# Fitting a minibinder to a MarR family regulator

The binder covers a mostly helical surface of a MarR family DNA-binding transcriptional regulator from Micrococcales. Arginines and glutamates lie there among small nonpolar side chains, and a pair of histidines sits near a short loop. The starting design, a 70-residue minibinder, meets this surface with two helices. All structures and binding effects described here are computed, and none has been measured.

Target sequence, possibly a single domain of the protein: MSEARGGPGAGHGGHGATDPAELLMRAARTLRRRSAEALAPWELSPHHVRALRVVCAGAGGGETRLSDVAAALRIAPRSATEVVDVLEARGLVERSPSALDRRAVVVRPTAEGERVRAAVERHRAEQSASFLGALTPEERDTLAELLRKVLDE

Starting binder: KSSKKKKKKKEKELKKLWKKYFKLFDKYMKMMRKLRKNGGDDPNPKEIKEFYDVFDEMYDVYYEIEELER

Here is the predicted structure of the unmutated complex.
Amino acid sequence: MSEARGGPGAGHGGHGATDPAELLMRAARTLRRRSAEALAPWELSPHHVRALRVVCAGAGGGETRLSDVAAALRIAPRSATEVVDVLEARGLVERSPSALDRRAVVVRPTAEGERVRAAVERHRAEQSASFLGALTPEERDTLAELLRKVLDE
Amino acid sequence: KSSKKKKKKKEKELKKLWKKYFKLFDKYMKMMRKLRKNGGDDPNPKEIKEFYDVFDEMYDVYYEIEELER
């Protein structure tokens, strides 16, 4: 006994004419604000956290250069200096010349930098989970797929 | 050609954007400290809105930097 239901393509207005682009902008703003709240104990911006994560990820495998941080931040190496300056001033990272290339700058985490990265990441994950808490895991996967399509065009 | 001239103009604009970013970042950090010290009291809705406005502007300036350096 089979219940194959071939449905025609259907436009439907079951939930009204809510603009997804407008909803996306509102969701993005809300998530950014939750990220700011999650970072308050450490007085870091999301951009500084992203840089710290890259530096910490590279510490186990080799040299992390300033240019690697720049690539991860999607900005030029000169601009990455602006971000790394804050992390260094806070004692979270250290800069030194590369042993392999004196003109390259290597960035390494300090012990404090590793601890802060882990704590921030966990706290941010808690805030993100709360924001998406109304969605099932399947709905989150679907949302991610749809967003990739929109962003990858 | 004109690519060197565009590079120099781009660099001047970039410097201006980073200055604006760090002015906002300094304000953002001061506001975070104030909000943390009021942790036992409900924050003033006006102060919360001001904090979010500064954070949103800082984030938007960073986005402009990303776009300029694409």

Every edit is made to the binder, and each trial is compared with the working design, the best one found up to that point.

## The arginine patch and the central loop

What does Asp56→Ser do on the binder's second helix? Predicted binding is far weaker. Asp56 forms a salt bridge with the target's Arg33, and the serine variant cannot be placed reliably on the target. A short, neutral side chain probably cannot stand in for a carboxylate beside this arginine-rich patch.

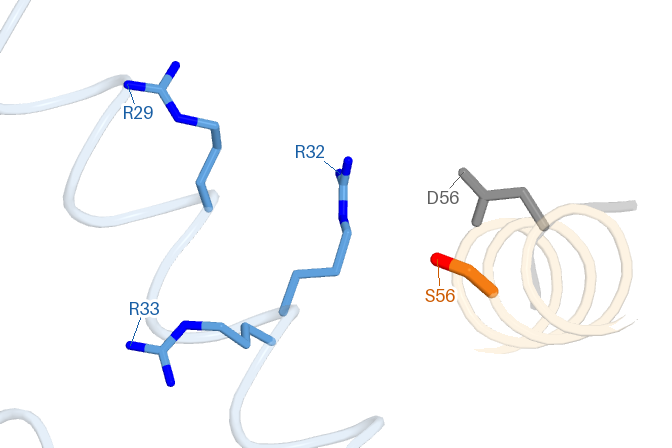
Asp56→Ser near target Arg29, Arg32 and Arg33, with the old side chain gray, the new one orange and target residues blue. Dashes in these pictures mark polar contacts in a single prediction; the discussion ignores those that don't recur across predictions.

How does Phe25→Trp fare on the first helix? The calculation strongly disfavors it. Phe25 rests against the target's Ser45 and His48, whereas the variant has no dependable pose. Tryptophan keeps the aromatic character, but its larger ring may fit this site poorly.

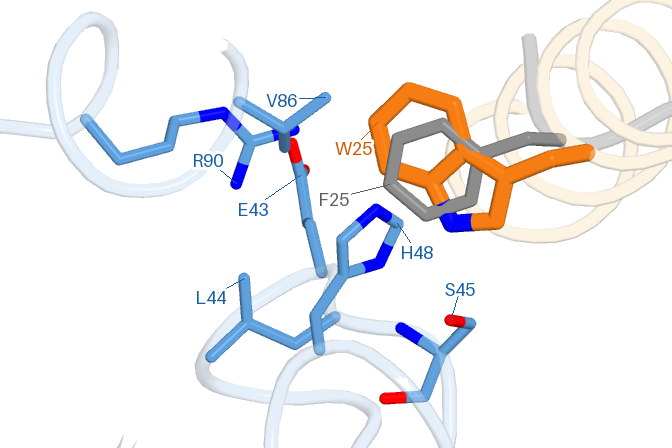
Phe25→Trp beside target Ser45, His48 and Val86.

What follows from Leu14→Lys, earlier in the same helix? It is predicted to be very harmful. Leu14 only grazes the target's Ser79, yet with lysine the binding arrangement becomes uncertain. So faint a contact does not explain the loss, and the leucine may matter more to the binder's own fold.

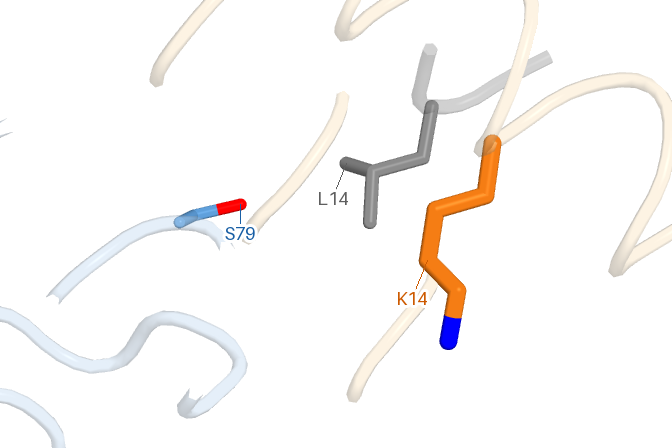
Leu14→Lys near target Ser79.

How does Met32→Val compare, farther along that helix? It is inferior by the score. Met32 lies against the target's Ala40 and Glu43, and no trustworthy pose emerges with valine. The shorter side chain may leave space unfilled among its present neighbors.

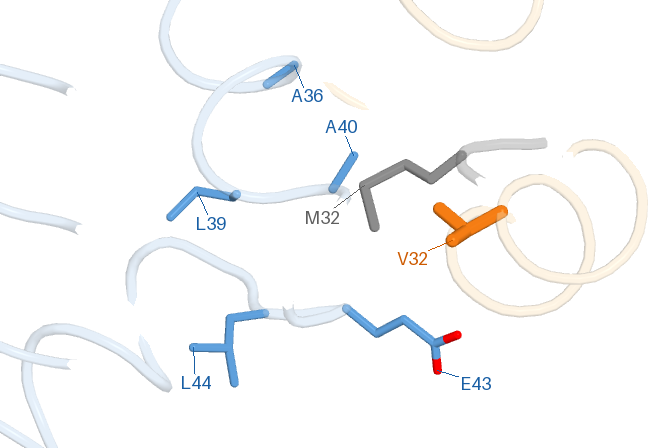
Met32→Val beside target Ala40 and Glu43.

What is the effect of Glu66→Tyr, late in the second helix? Predicted binding is weaker. Glu66 just brushes the target's Arg50, Leu73, Arg74 and Ile75, and the tyrosine variant's placement is unresolved. With arginines nearby, losing the negative charge may be the cost.

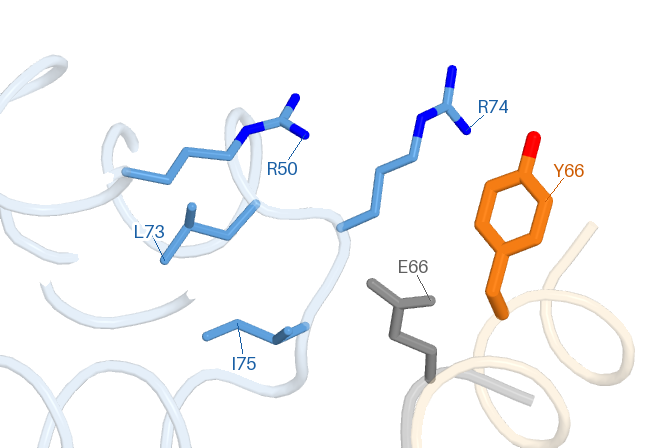
Glu66→Tyr near target Arg50, Leu73, Arg74 and Ile75.

What happens with Tyr28→Trp, in the first helix? The calculation favors it, and it enters the working design. Tyr28 hydrogen-bonds to the backbone of the target's Leu44, whereas Trp28 packs against Leu44 and Ala36. Elsewhere, binder Tyr21 stops packing on target His47, and binder Phe51 leaves target Ala36. Covering nonpolar surface with a broad ring appears to outweigh these losses and the missing hydrogen bond.

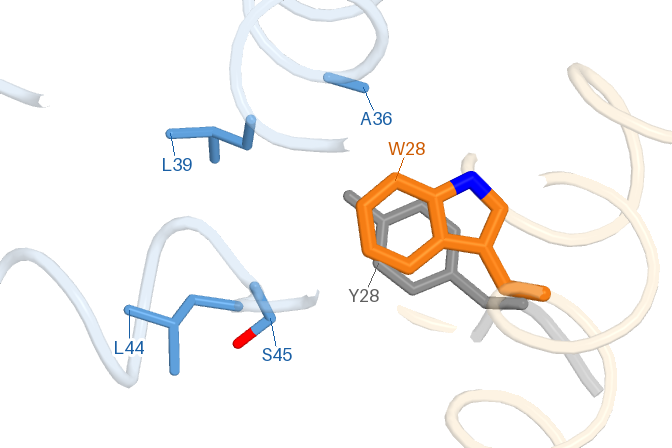
Tyr28→Trp among target Ala36, Leu39, Leu44 and Ser45.

## The flanks and the alanine patch

With Trp28 in place, how does Glu66→Phe perform? It is inferior by the score. Glutamate and phenylalanine both lie against the target's Arg74, so the contact survives. As with tyrosine, a neutral ring replaces an acid, which suggests that this position benefits from charge complementarity.

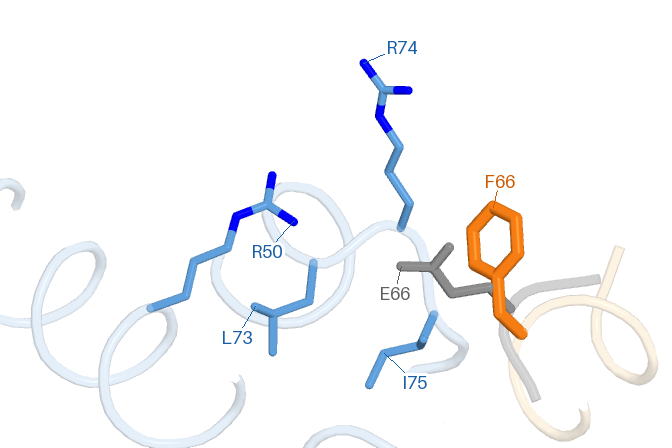
Glu66→Phe beside target Arg74 and Ile75.

What comes of Glu11→Trp/Trp28→Val/Asp56→Lys? Predicted binding is much weaker, and the pose becomes unreliable. In the working design, Glu11 is in marginal contact with target Arg78, Trp28 covers target Ala36 and Leu44, and Asp56 forms salt bridges with target Arg29 and Arg33. Shrinking the ring and pointing a positive charge at arginines are both plausible costs, but this trial cannot separate the edits.

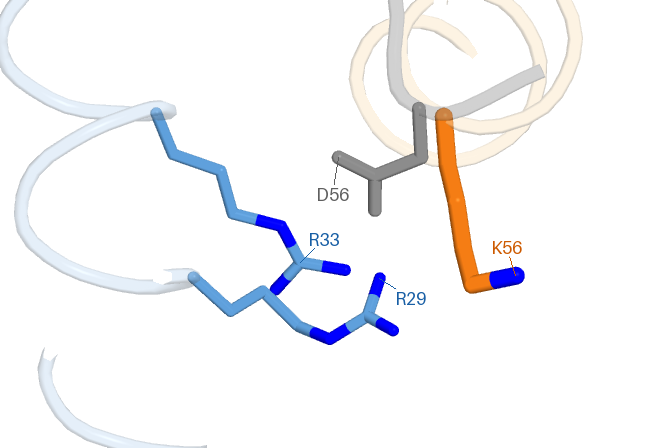
Asp56→Lys near target Arg29 and Arg33, with the variant laid onto the earlier design's pose.

What does Met32→Val do when position 28 holds tryptophan? It is predicted to be helpful and is carried forward. Valine keeps methionine's contact with the target's Ala40. Binder Trp28 gains packing on target Leu39, Phe25 on target Glu43 and Tyr21 on target His47, while binder Glu69 loses it on target Ile75. The same edit was disfavored alongside Tyr28, so a compact side chain may pay off only when the larger ring fills the neighboring space.

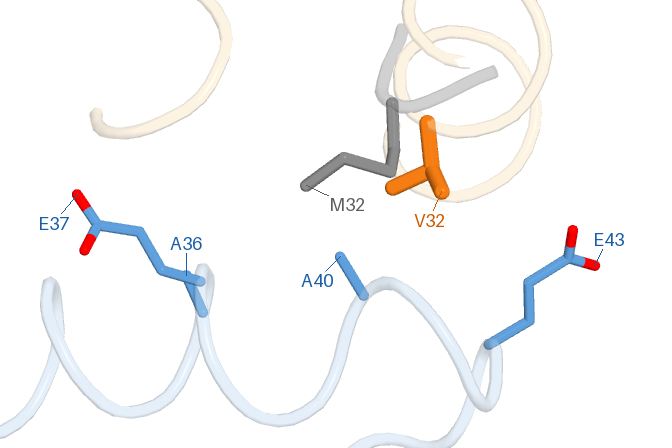
Met32→Val beside target Ala36, Ala40 and Glu43.

How does Leu14→Lys/Phe22→Trp/Phe55→Leu, spanning both helices, turn out? It is far inferior by the score, with no convincing pose. Before the edits, Leu14 skims target Ser79, Phe22 packs against target Glu82 and Val86, and Phe55 spreads over target Arg32, Ser35, Ala36 and Pro46. Leu14→Lys was very harmful alone in the earlier prediction, so the result says little about the other two edits.

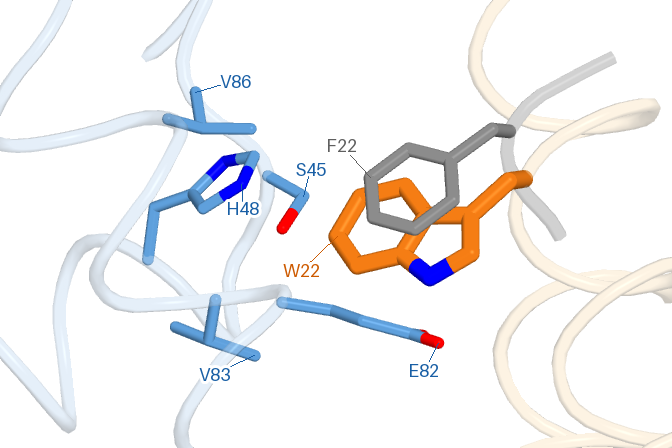
Phe22→Trp near target His48, Glu82, Val83 and Val86.

What about Glu69→Gln, at the end of the second helix? The calculation strongly disfavors it. Glu69 rests on the target's Ala76 and hydrogen-bonds to that residue's backbone and to target Ser79. The glutamine variant has no well-defined placement. Since the two side chains are similar in size, the site probably needs a charged carboxylate to accept those hydrogen bonds.

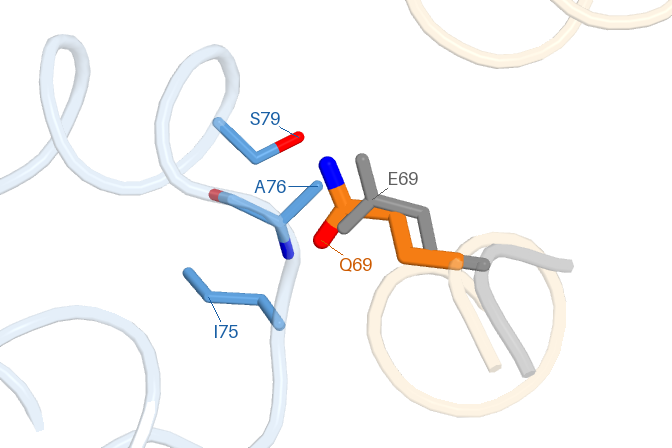
Glu69→Gln near target Ile75, Ala76 and Ser79, with the variant laid onto the earlier design's pose.

Where does Trp28→Ile leave the design? Predicted binding is far weaker. Trp28 by now spans the target's Ala36, Leu39, Ala40, Glu43 and Leu44, and isoleucine yields no credible pose. Being hydrophobic seems insufficient here, as a short, branched side chain cannot cover the same area.

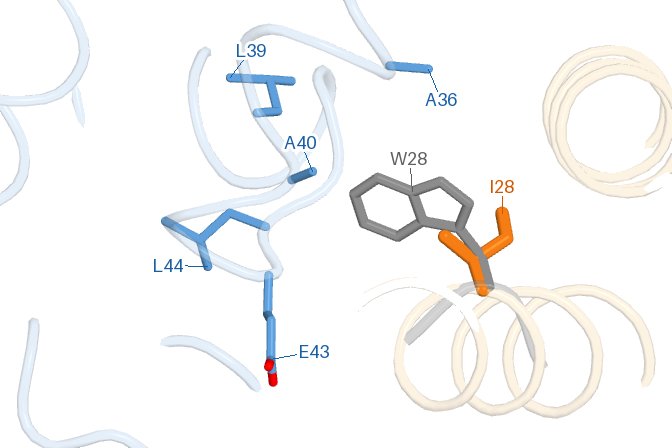
Trp28→Ile among target Ala36, Leu39, Ala40, Glu43 and Leu44, with the variant laid onto the earlier design's pose.

## The histidines and the helix around Val86

What results from Trp18→Phe/Tyr21→Ser/Met29→Val, all in the first helix? The combination is predicted to be very harmful and leaves the pose in doubt. Trp18 packs against target Ile75, Ser79, Glu82 and Val83 and hydrogen-bonds to Ser79. Tyr21 hydrogen-bonds to target Ser45 and His47 and leans on the latter, while Met29 touches target Glu43. Every replacement is smaller, so the lost reach may add up, though no single edit can be blamed.

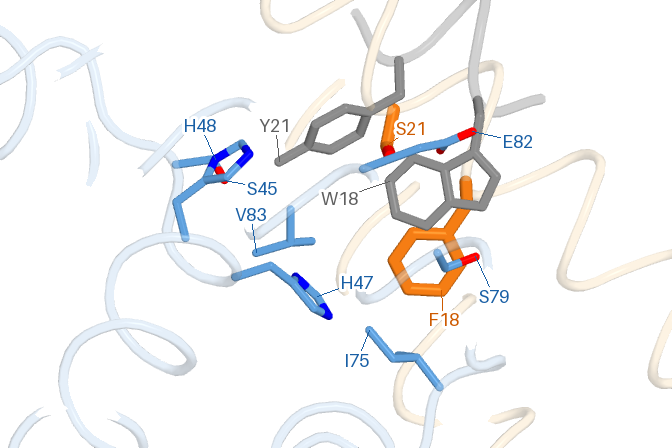
Trp18→Phe/Tyr21→Ser near target Ser45, His47, Ile75, Ser79 and Val83.

How does the design respond to Phe25→Leu/Met58→Leu/Ile65→Val? It is far inferior by the score. Phe25 lies across target Glu43, Leu44, Ser45 and His48, Met58 meets target Ser45, and Ile65 lightly touches target Ile75 and Ser79. The variant cannot be positioned with any certainty. These edits preserve hydrophobicity, so shape is the likelier problem, but their separate effects are unknown.

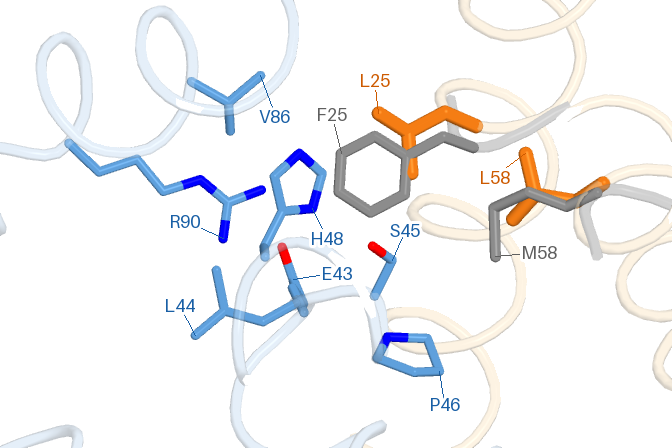
Phe25→Leu/Met58→Leu near target Leu44, Ser45, Pro46 and His48, with the variant laid onto the earlier design's pose.

What is the outcome of Phe22→Met/Met29→Val/Arg70→Gln? Predicted binding is stronger, and all three edits join the working design. Met22 keeps phenylalanine's contact with target Val86 but gives up Glu82, and Val29 still touches target Glu43. In the terminal loop, Gln70 grazes target Arg74, where Arg70 had no lasting contact. Binder Phe25 also reaches target Val86, and binder Glu69 regains target Ile75. A flexible methionine may make room for Phe25, and removing a positive charge near Arg74 may help, but the gain belongs to the set.

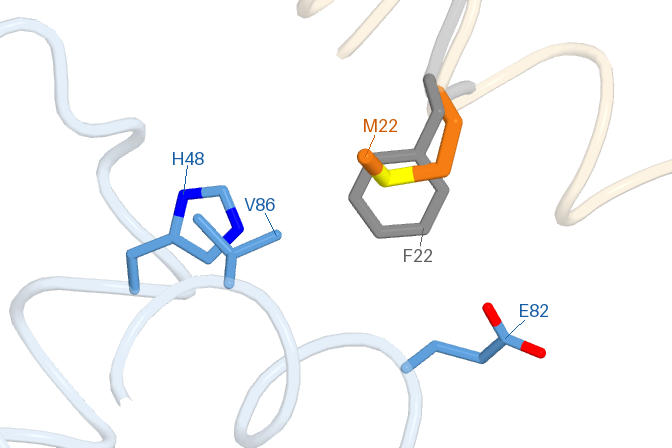
Phe22→Met beside target His48, Glu82 and Val86.

## The site around Ser79 and the loop around Glu43

What does Trp18→His bring? The calculation disfavors it. Histidine touches the target's Ser79 and hydrogen-bonds to Glu82, but loses tryptophan's packing on Ile75, Glu82 and Val83 and its hydrogen bond to Ser79. Binder Tyr21 rearranges against target Ser45 and His47, Met22 shifts from target Val86 to His48, and Trp28 leaves target Leu44. The new polar contact seems to repay only part of what the large ring supplies.

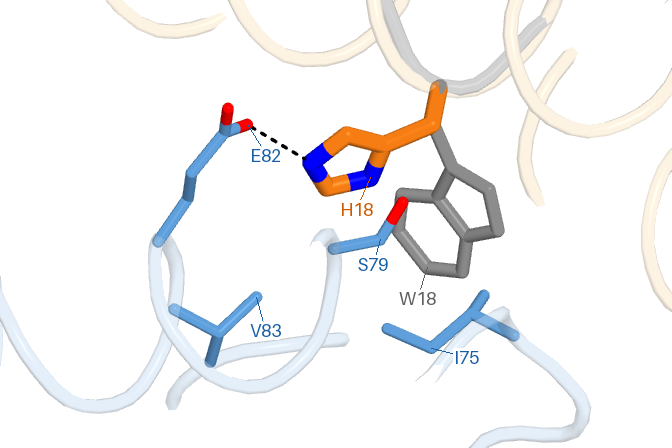
Trp18→His near target Ile75, Ser79, Glu82 and Val83, with the old binder laid onto the new pose.

And Trp18→Phe by itself? Predicted binding is much weaker. Phenylalanine still packs against the target's Ser79, Glu82 and Val83, but misses Ile75 and cannot hydrogen-bond. Binder Met22, Trp28 and Phe55 lose target Val86, Leu44 and Arg32 respectively, and gains elsewhere, including a salt bridge from binder Glu66 to target Arg50, do not compensate. Taken with histidine, this suggests that the site rewards both ring size and a hydrogen-bond donor.

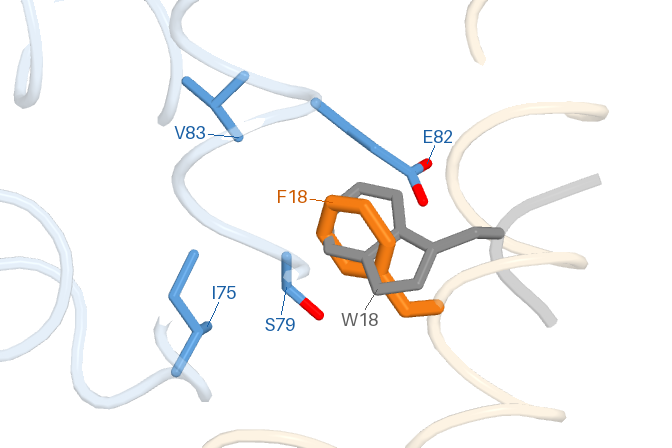
Trp18→Phe among target Ile75, Ser79, Glu82 and Val83.

How does Arg36→Lys, near the end of the binder's first helix, compare? It is far inferior by the score. Lysine keeps arginine's salt bridge with target Glu43 and its hydrogen bond to the Ala40 backbone, and adds one to the backbone of target Pro41. The local contacts therefore do not explain the drop. Binder Phe51 gains target Ala40, but Trp28 loses target Leu44 and Glu66 loses its salt bridge with target Arg74, which may reflect a broader shift.

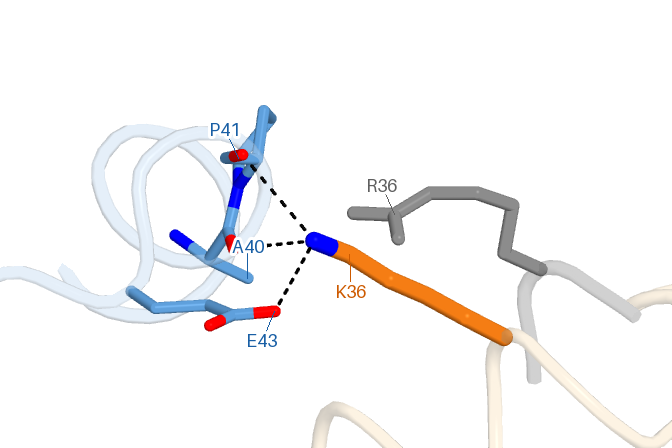
Arg36→Lys beside target Ala40, Pro41 and Glu43.

What does Phe25→Trp do in the present working design? It is predicted to be very harmful, as it was at the start. Tryptophan keeps contact with the target's Ser45, His48 and Val86 but loses Glu43 and Leu44, while binder Tyr52 gains target Ala36. The bigger ring touches less of the loop, which again suggests a poor fit in shape.

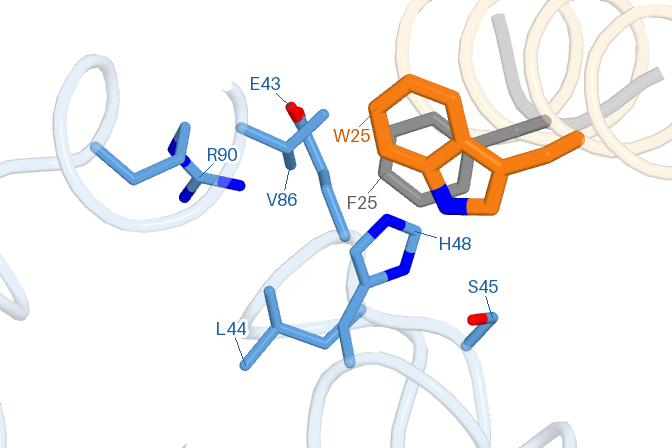
Phe25→Trp among target Glu43, Leu44, Ser45, His48 and Val86.

## The whole interface

The best design carries Phe22→Met/Tyr28→Trp/Met29→Val/Met32→Val/Arg70→Gln. It is far superior to the start by the score, and its interface is predicted with confidence.

Final binder: KSSKKKKKKKEKELKKLWKKYMKLFDKWVKMVRKLRKNGGDDPNPKEIKEFYDVFDEMYDVYYEIEELEQ

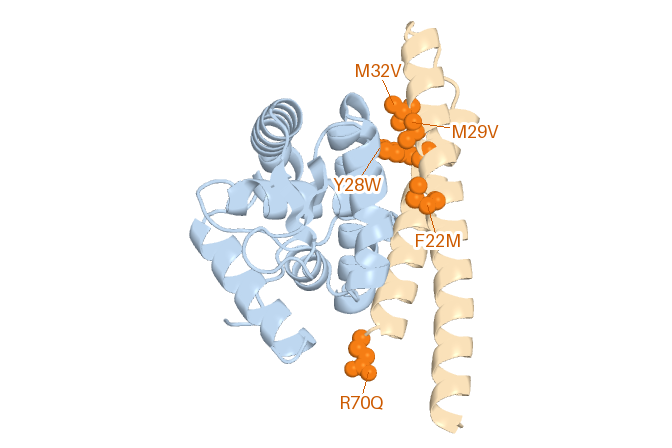
The final complex, with the target pale blue, the binder pale orange and side chains that differ from the start as orange spheres.

The predictions favor aromatic rings matched to each site along the binder's first helix. Trp18 suits the surface around target Ile75 and Val83 while hydrogen-bonding to Ser79. Phe25 fits the target loop from Glu43 to Ser45, and Trp28 covers target Ala36, Leu39 and Leu44. Compact Val32 is favored once Trp28 is present, whereas Met22, Val29 and Gln70 are supported only as a group. Binder Tyr21, Tyr52, Phe55, Tyr59 and Tyr62 also carry the modelled interface, though none is tested alone.

Around these rings, the predictions favor specific charged side chains: Asp56 facing target Arg33, Glu66 beside target Arg74, Glu69 accepting hydrogen bonds from target Ala76 and Ser79, and Arg36 paired with target Glu43. They argue against neutralizing those acids, using smaller side chains at binder positions 18 or 28, placing tryptophan at 25, or putting lysine at 14 or 36.